Fitting a nanobody to a greasy, acid-edged site on an HCP-like protein

The site on this HCP-like protein from leotiomyceta poses a mixed chemical problem. Its helices present leucines and a phenylalanine, and a loop adds a tryptophan, but glutamates, aspartates and a histidine lie alongside them. A binder has to cover oily surface without stranding the polar groups nearby.

The target sequence is: MFAWLADPKGANNPLSQVLYGLALRHGWGCEPDVERGVTYLTAAASNAATVEQLALQAGLKKGGAYKGELVLAIFELGNSFRHGWGTAKDPVAAKQYYETAANLGDTDAMNEAAWCYVEGFGCKKDKAEMQSLVT

The starting nanobody is: EVQLVESGGGLVQAGGSLRLSCVASGITISNKVLAWYRQPPGNERDWVATILGSLTLYADSVKGRFTVSRDNAKNTLYLQMNSLEPEDTATYYCWDYKYYIWGQGTLVTVSS

In silico complex, binder last:
Amino acid sequence: MFAWLADPKGANNPLSQVLYGLALRHGWGCEPDVERGVTYLTAAASNAATVEQLALQAGLKKGGAYKGELVLAIFELGNSFRHGWGTAKDPVAAKQYYETAANLGDTDAMNEAAWCYVEGFGCKKDKAEMQSLVT
Amino acid sequence: EVQLVESGGGLVQAGGSLRLSCVASGITISNKVLAWYRQPPGNERDWVATILGSLTLYADSVKGRFTVSRDNAKNTLYLQMNSLEPEDTATYYCWDYKYYIWGQGTLVTVSS
Repeated sequence: MFAWLADPKGANNPLSQVLYGLALRHGWGCEPDVERGVTYLTAAASNAATVEQLALQAGLKKGGAYKGELVLAIFELGNSFRHGWGTAKDPVAAKQYYETAANLGDTDAMNEAAWCYVEGFGCKKDKAEMQSLVT
Repeated sequence: EVQLVESGGGLVQAGGSLRLSCVASGITISNKVLAWYRQPPGNERDWVATILGSLTLYADSVKGRFTVSRDNAKNTLYLQMNSLEPEDTATYYCWDYKYYIWGQGTLVTVSS
């Protein structure tokens, strides 16, 4: 049992929360629970964004300390809404999450957002938007 | 296109060690979720280990004996298997977190 990895008071670690969210989705060392999985992915995205904001306000490094974890959590939330893993399927939400992760520099998310515009998934088809995502 | 190729399997005596490799092509493994699974002869595929960044998870049956790691420069995922037991006999697969892509597998046979 690895619930301690995602303890909000103990870990407050976005990477651990992503891993636990995915472990719940796939049943890694636990019973699968896709609803709890999406909750931990949401917490990971919130915690990564919060830590980055506090670091910037404190004048520490430029932002991006948790950018990788934030991007991964956002991308996987897109997958949750696309496939209905722990949520109702919501193509509009999925496309918005993919586009957010793409804007943060994730190449997998760029490909998924481009796919959304090619197929009209969660949006109207738009070749110009698709092209801008691959440039 | 995207491929995962496992290697390093073979016949080993109980108590021995092996290091499996999974070489990826067509994708970059840095910052990806990667896993090892195994399928014992005549049985279902079992989860073995997962790696995300510096974090790892292990099935209880292999914890303390197996170590997963990766070399981003070689685009390769590793599984170091120590203190091998006959129950570890299986075909070992690496797995992309998108669960769309499996390697061909590498057979590990542990003799008593």

All structures and binding effects here are computed, and the predictions may be mistaken. Numbering runs sequentially along each chain, with no antibody scheme. Mutated residues always belong to the nanobody, and the partners they touch to the target.

The first round makes L57I in CDR2 and Y97F and K98F in CDR3. L57 rests on the target's F2 and L19, Y97 lies against E76, and K98 forms a salt bridge with D108. The variant scores far below the start and is dropped. No reliable pose emerges, so although removing polar groups beside acids looks costly, the cause is uncertain.

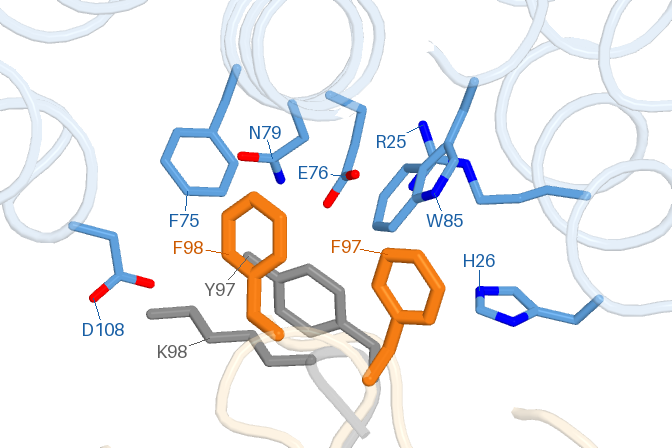
Y97F and K98F, overlaid on the earlier pose near target E76 and D108, with old side chains gray, new ones orange and target residues blue. These views use one predicted model apiece and draw its polar contacts as dashes; the text counts only contacts that most of the models share.

Round two changes only the tyrosine against E76, with Y97H. Predicted affinity increases, making this the best design so far. The histidine touches L22 and hydrogen bonds to both H26 and E76. Its smaller, polar ring probably suits this border between oily and charged surface.

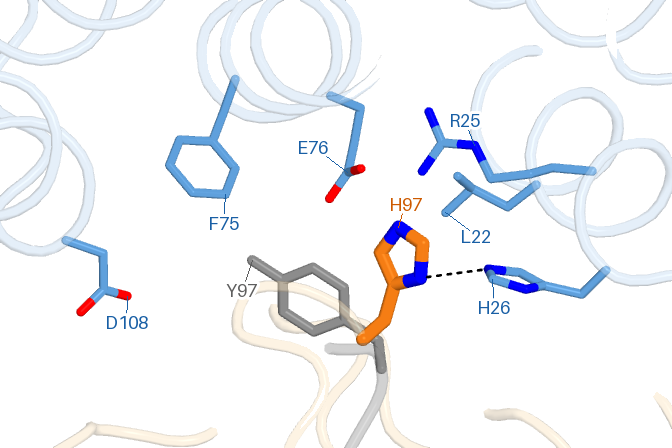
Y97H among target L22, H26 and E76.

Round three combines H97V, Y99K and Y100Q in CDR3. Besides H97 and its hydrogen bonds, this replaces Y99, hydrogen bonded to D108, and Y100, lying on H26 and W85. The variant is predicted to bind more tightly, and all three mutations carry forward. V97 meets L22 and W28, Q100 keeps W85, and K99 forms salt bridges with D108 and E112. The charge pairing may outweigh the lost hydrogen bonds, though no mutation is tested alone.

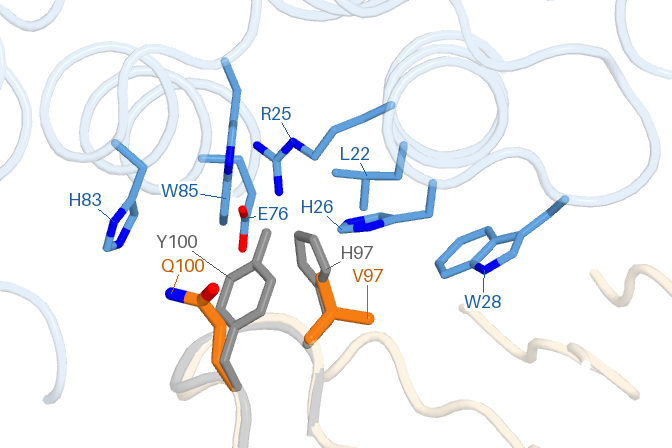
H97V and Y100Q near target L22, H26, W28 and W85.

Next come L52A and L55P in CDR2, with W95N in CDR3. L52 covers L15, V18, L19 and L72, L55 covers L15, S16 and L19, and W95 leans on H26. This scores below the best design so far. A52 reaches only L19, P55 loses S16, and N95 has no lasting partner, suggesting that the smaller side chains bury too little surface.

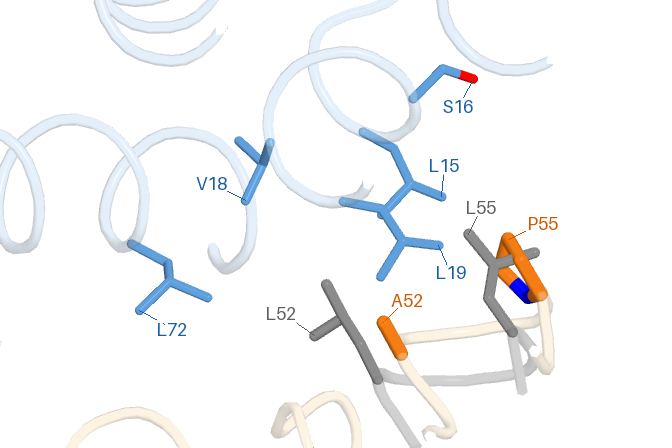
L52A and L55P beside target L15, V18, L19 and L72.

Round five tries V97F alone, where valine touches L22 and W28. Predicted affinity decreases sharply. The ring adds contacts with H26 and E76 but hydrogen bonds to neither, while the binder's K32 loses its salt bridge to D108 and its K98 loses a backbone hydrogen bond to N79. A bulky nonpolar ring here probably disturbs its neighbors.

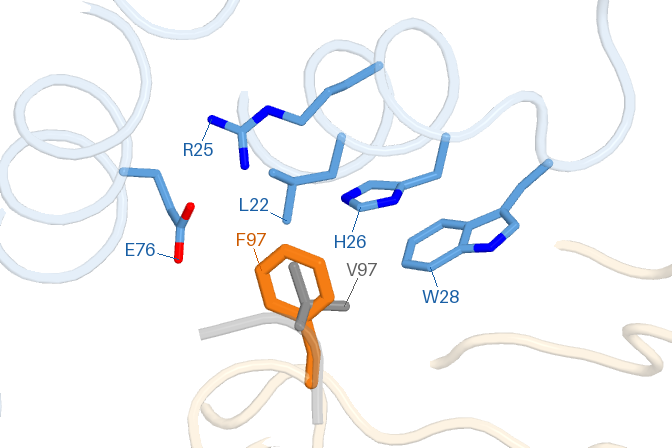
V97F near target L22, H26, W28 and E76.

Round six makes L52Y, L55V and L57P, replacing the CDR2 leucines that span the target's L15, L19 and F2. The variant scores about level with the best design so far and is not kept. Y52 gains a hydrogen bond to E69, but V55 trades L15 and S16 for W4, and P57 loses L19. Gains and losses may cancel.

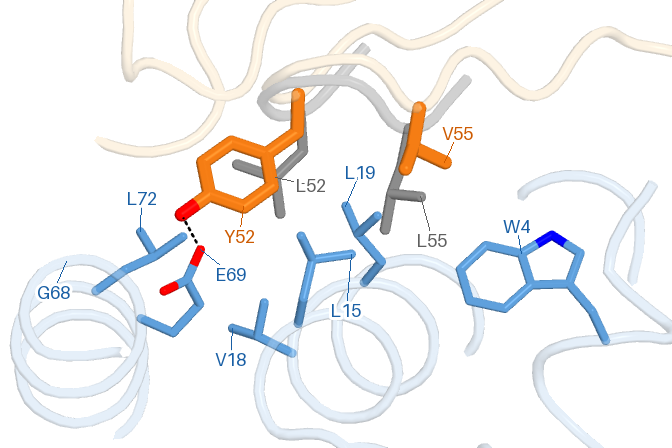
L52Y and L55V near target W4, L19 and E69.

In round seven, L55I, V97I and K99R alter the leucine on L15, S16 and L19, the valine on L22 and W28, and the lysine bridging D108 and E112. The design is predicted to bind much more weakly. I55 loses S16, I97 additionally touches H26, and R99 pairs only with D108. These modest shifts do not readily explain so large a drop.

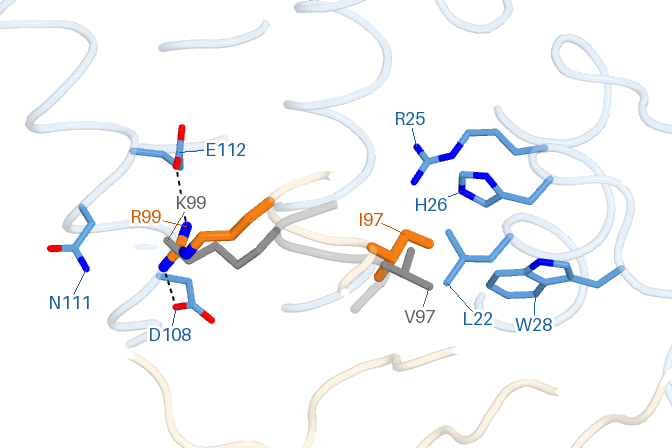
V97I and K99R near target H26, W28, D108 and E112.

Round eight brings together L52Y, V97H and K98R. L52 sits on the patch around L19, V97 on L22 and W28, and K98 lies on F75 while bridging D106 and D108. The combination scores above the best design so far and replaces it. Y52 keeps the leucine's contacts and hydrogen bonds to E69, H97 hydrogen bonds to H26, and R98 retains both salt bridges. Adding polar bonds while preserving oily cover is the likely advantage, and unlike round six, the binder's L55 and L57 remain.

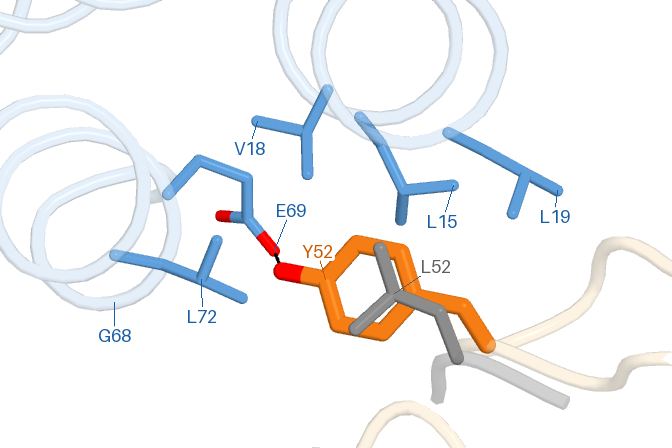
L52Y among target L15, V18, L19, E69 and L72.

Round nine makes S54T, L57Y and R98F. S54 in CDR2 has no regular partner, L57 touches F2, L19 and W28, and R98 bridges the two aspartates. Predicted affinity falls steeply. T54 stays unengaged and Y57 loses W28, while the binder's Y52 loses its bond to E69. F98 still lies on F75 but cannot form salt bridges, plausibly a major cost.

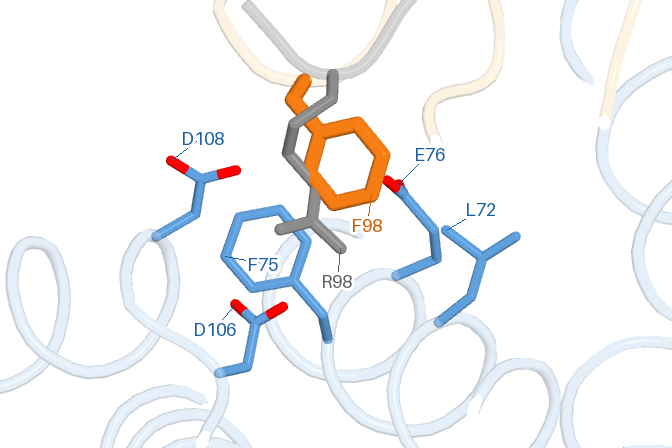
R98F beside target F75, D106 and D108.

Round ten tests V33I in CDR1, T50A in CDR2 and R98K. V33 touches L22 and W28, T50 touches W28, and R98 pairs with D106 and D108. The result scores far below the best design so far. Yet all those contacts survive, and I33 and K98 also reach L72. The binder's L57 leaves W28, hinting at an altered fit around the tryptophan, but the contacts leave the size of the loss unexplained.

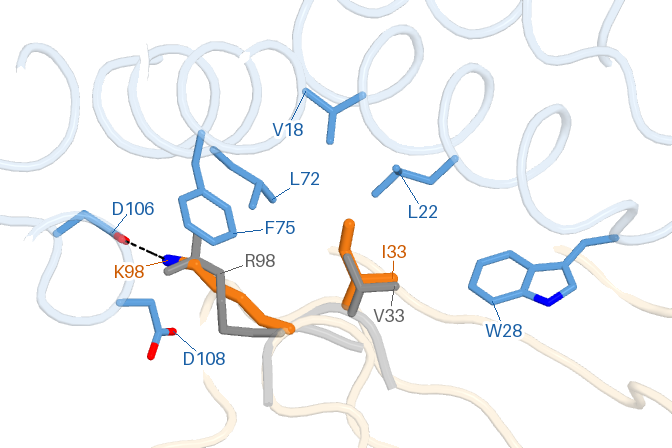
R98K and V33I near target L22, W28, D106 and D108.

With Y52L, S54G and R98K, round eleven changes the tyrosine bonded to E69, the unengaged serine and the arginine at the aspartates. This variant is predicted to bind more weakly. G54 only grazes L15 and K98 keeps both salt bridges, whereas L52 loses E69 and L72, making position 52 the likeliest cause.

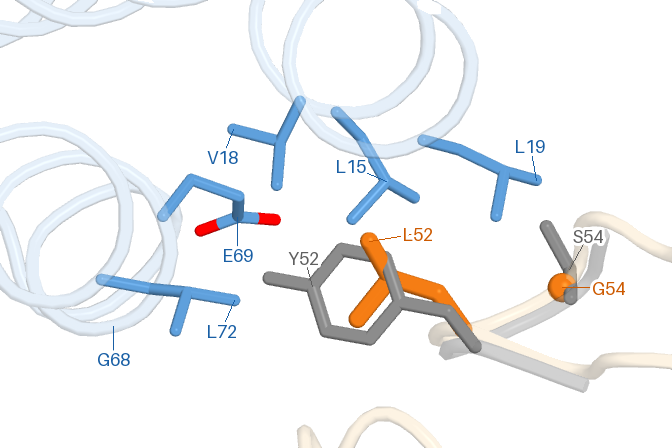
Y52L and S54G near target L15, E69 and L72.

Round twelve makes V33T, L55I and W95E. V33 and W95 both contact W28, and L55 lies across L15, S16 and L19. Predicted affinity decreases greatly, and the complex cannot be modelled with confidence. Surrounding the target's tryptophan with polar groups, including an acid near an already acidic surface, may be responsible.

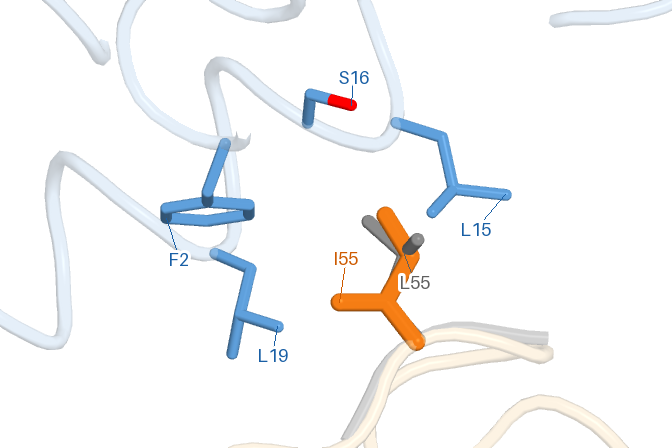
L55I overlaid on the earlier pose near target L15, S16 and L19.

Round thirteen pairs Y52L and R98K, at the contacts with E69 and the aspartates, with S30R at a CDR1 position that has no stable partner. It scores below the best design so far. R30 finds no partner either, and K98 holds its salt bridges. L52 keeps L72 this time but still lacks E69, pointing again toward the tyrosine.

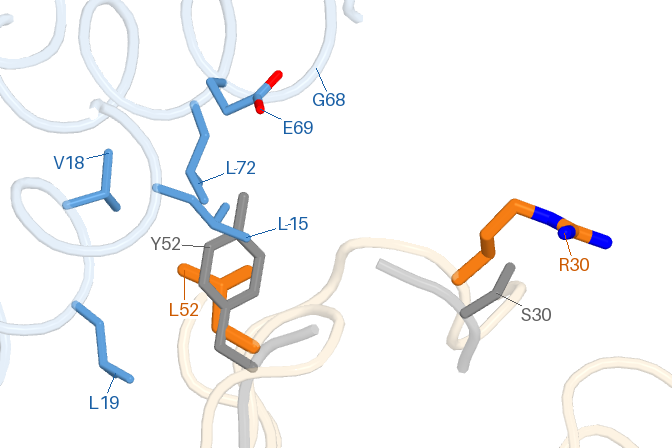
Y52L and S30R, with target L19, E69 and L72.

Round fourteen makes Y52F alone, removing just the hydroxyl that bonds to E69. Predicted affinity decreases. F52 retains L15, V18, L19 and L72 and loses only E69, which is good evidence that the hydrogen bond contributes in the model.

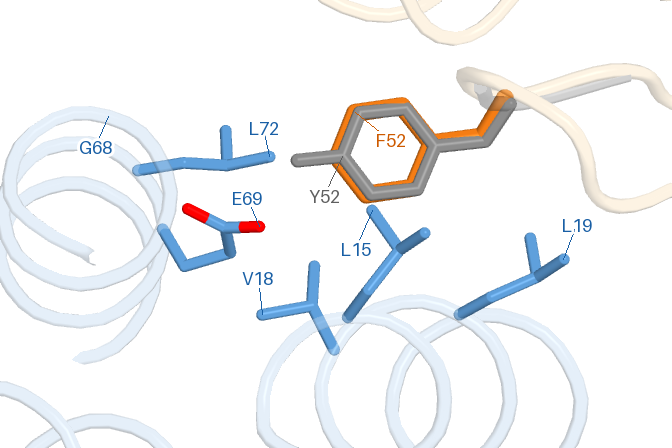
Y52F beside target L19, E69 and L72.

Round fifteen applies Y52D, L55I and L57V to the CDR2 residues covering the surface from F2 through L19 to E69. The variant is predicted to bind far more weakly. D52 touches only L19, I55 loses S16, and V57 keeps only F2. Much oily cover is gone, and the aspartate may also repel E69.

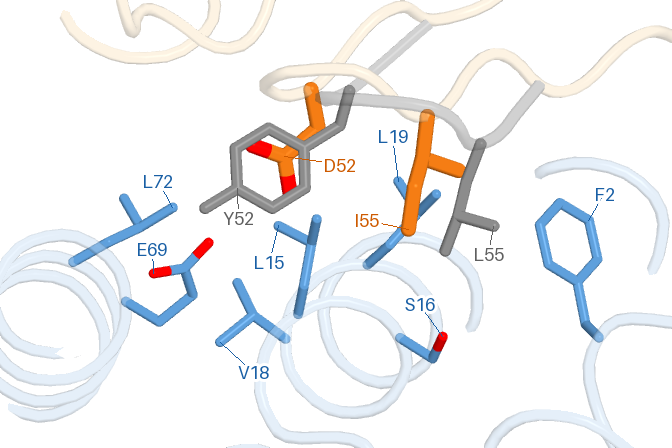
Y52D and L55I near target S16, L19 and E69.

Round sixteen puts Y52R, L55I and L57R on that same stretch of target. It scores far below the best design so far. R52 forms a salt bridge with E69, and R57 touches A23 and hydrogen bonds to the backbone of W28, but both abandon L19, and I55 again misses S16. The new polar bonds apparently cannot repay the lost hydrophobic packing.

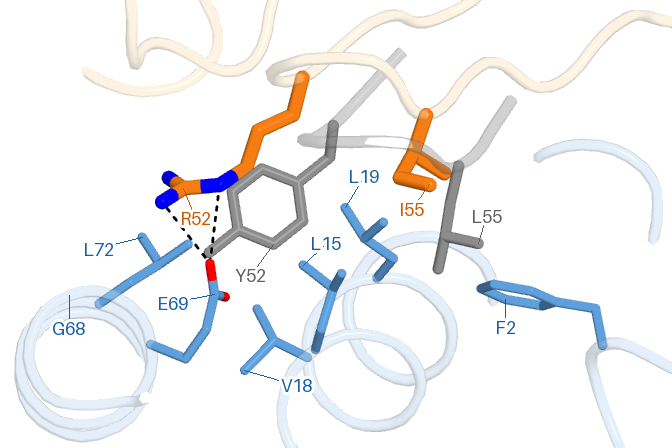
Y52R and L55I near target L15, L19 and E69.

Round seventeen makes V33Q, Y52V and R98I, changing the valine on L22 and W28, the tyrosine on the leucine patch and E69, and the arginine at the aspartates. Predicted affinity drops heavily. The nanobody shifts position, with Q33 and V52 touching only L22, and I98 only F75. Weakening several anchors together probably lets it slide.

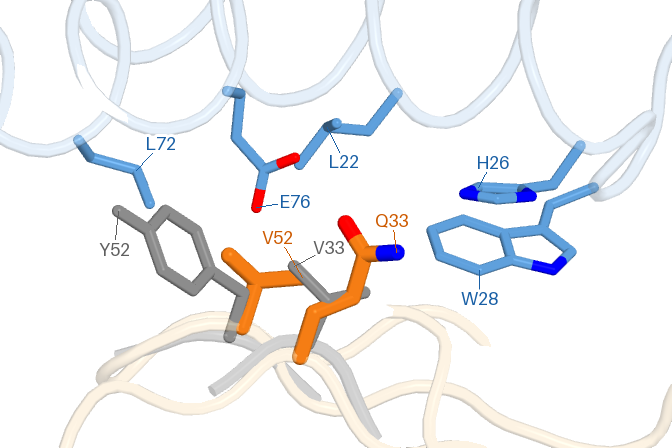
Y52V and V33Q near target L22, W28 and L72, with the old binder overlaid on the new pose.

The best design overall comes from round eight and carries L52Y, Y97H, K98R, Y99K and Y100Q. It scores far above the start, with a confidently predicted interface.

Its sequence is: EVQLVESGGGLVQAGGSLRLSCVASGITISNKVLAWYRQPPGNERDWVATIYGSLTLYADSVKGRFTVSRDNAKNTLYLQMNSLEPEDTATYYCWDHRKQIWGQGTLVTVSS

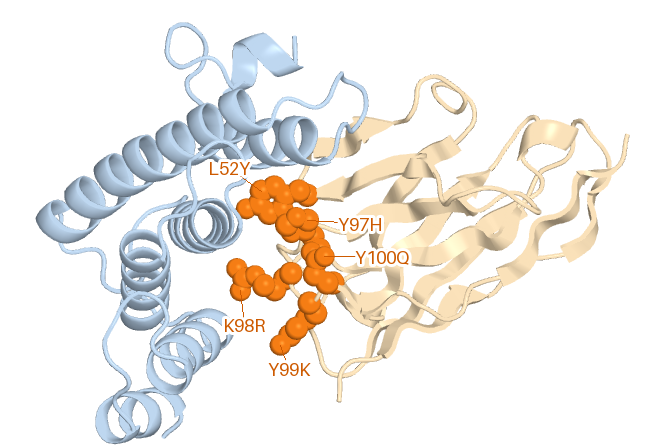
The final complex, with target pale blue, binder pale orange and side chains that differ from the start as orange spheres.

The predictions favor broad hydrophobic cover with polar bonds at its edges. In CDR2, that means tyrosine at 52, covering the target's leucines and bonding to E69, and leucines at 55 and 57 over L19. The binder's V33, Y37, W47, T50 and W95 surround the target's W28 and seem best preserved, though they are little tested. In CDR3, position 97 favors a compact residue, with histidine able to bond to H26, while positive charges at 98 and 99 meet the target's aspartates. Arginine is not shown to beat lysine at 98. The things to avoid are phenylalanine at 97 and, judging from combined mutations, nonpolar residues at 98, small or charged ones over the leucine patch, and polar replacements at 33 and 95.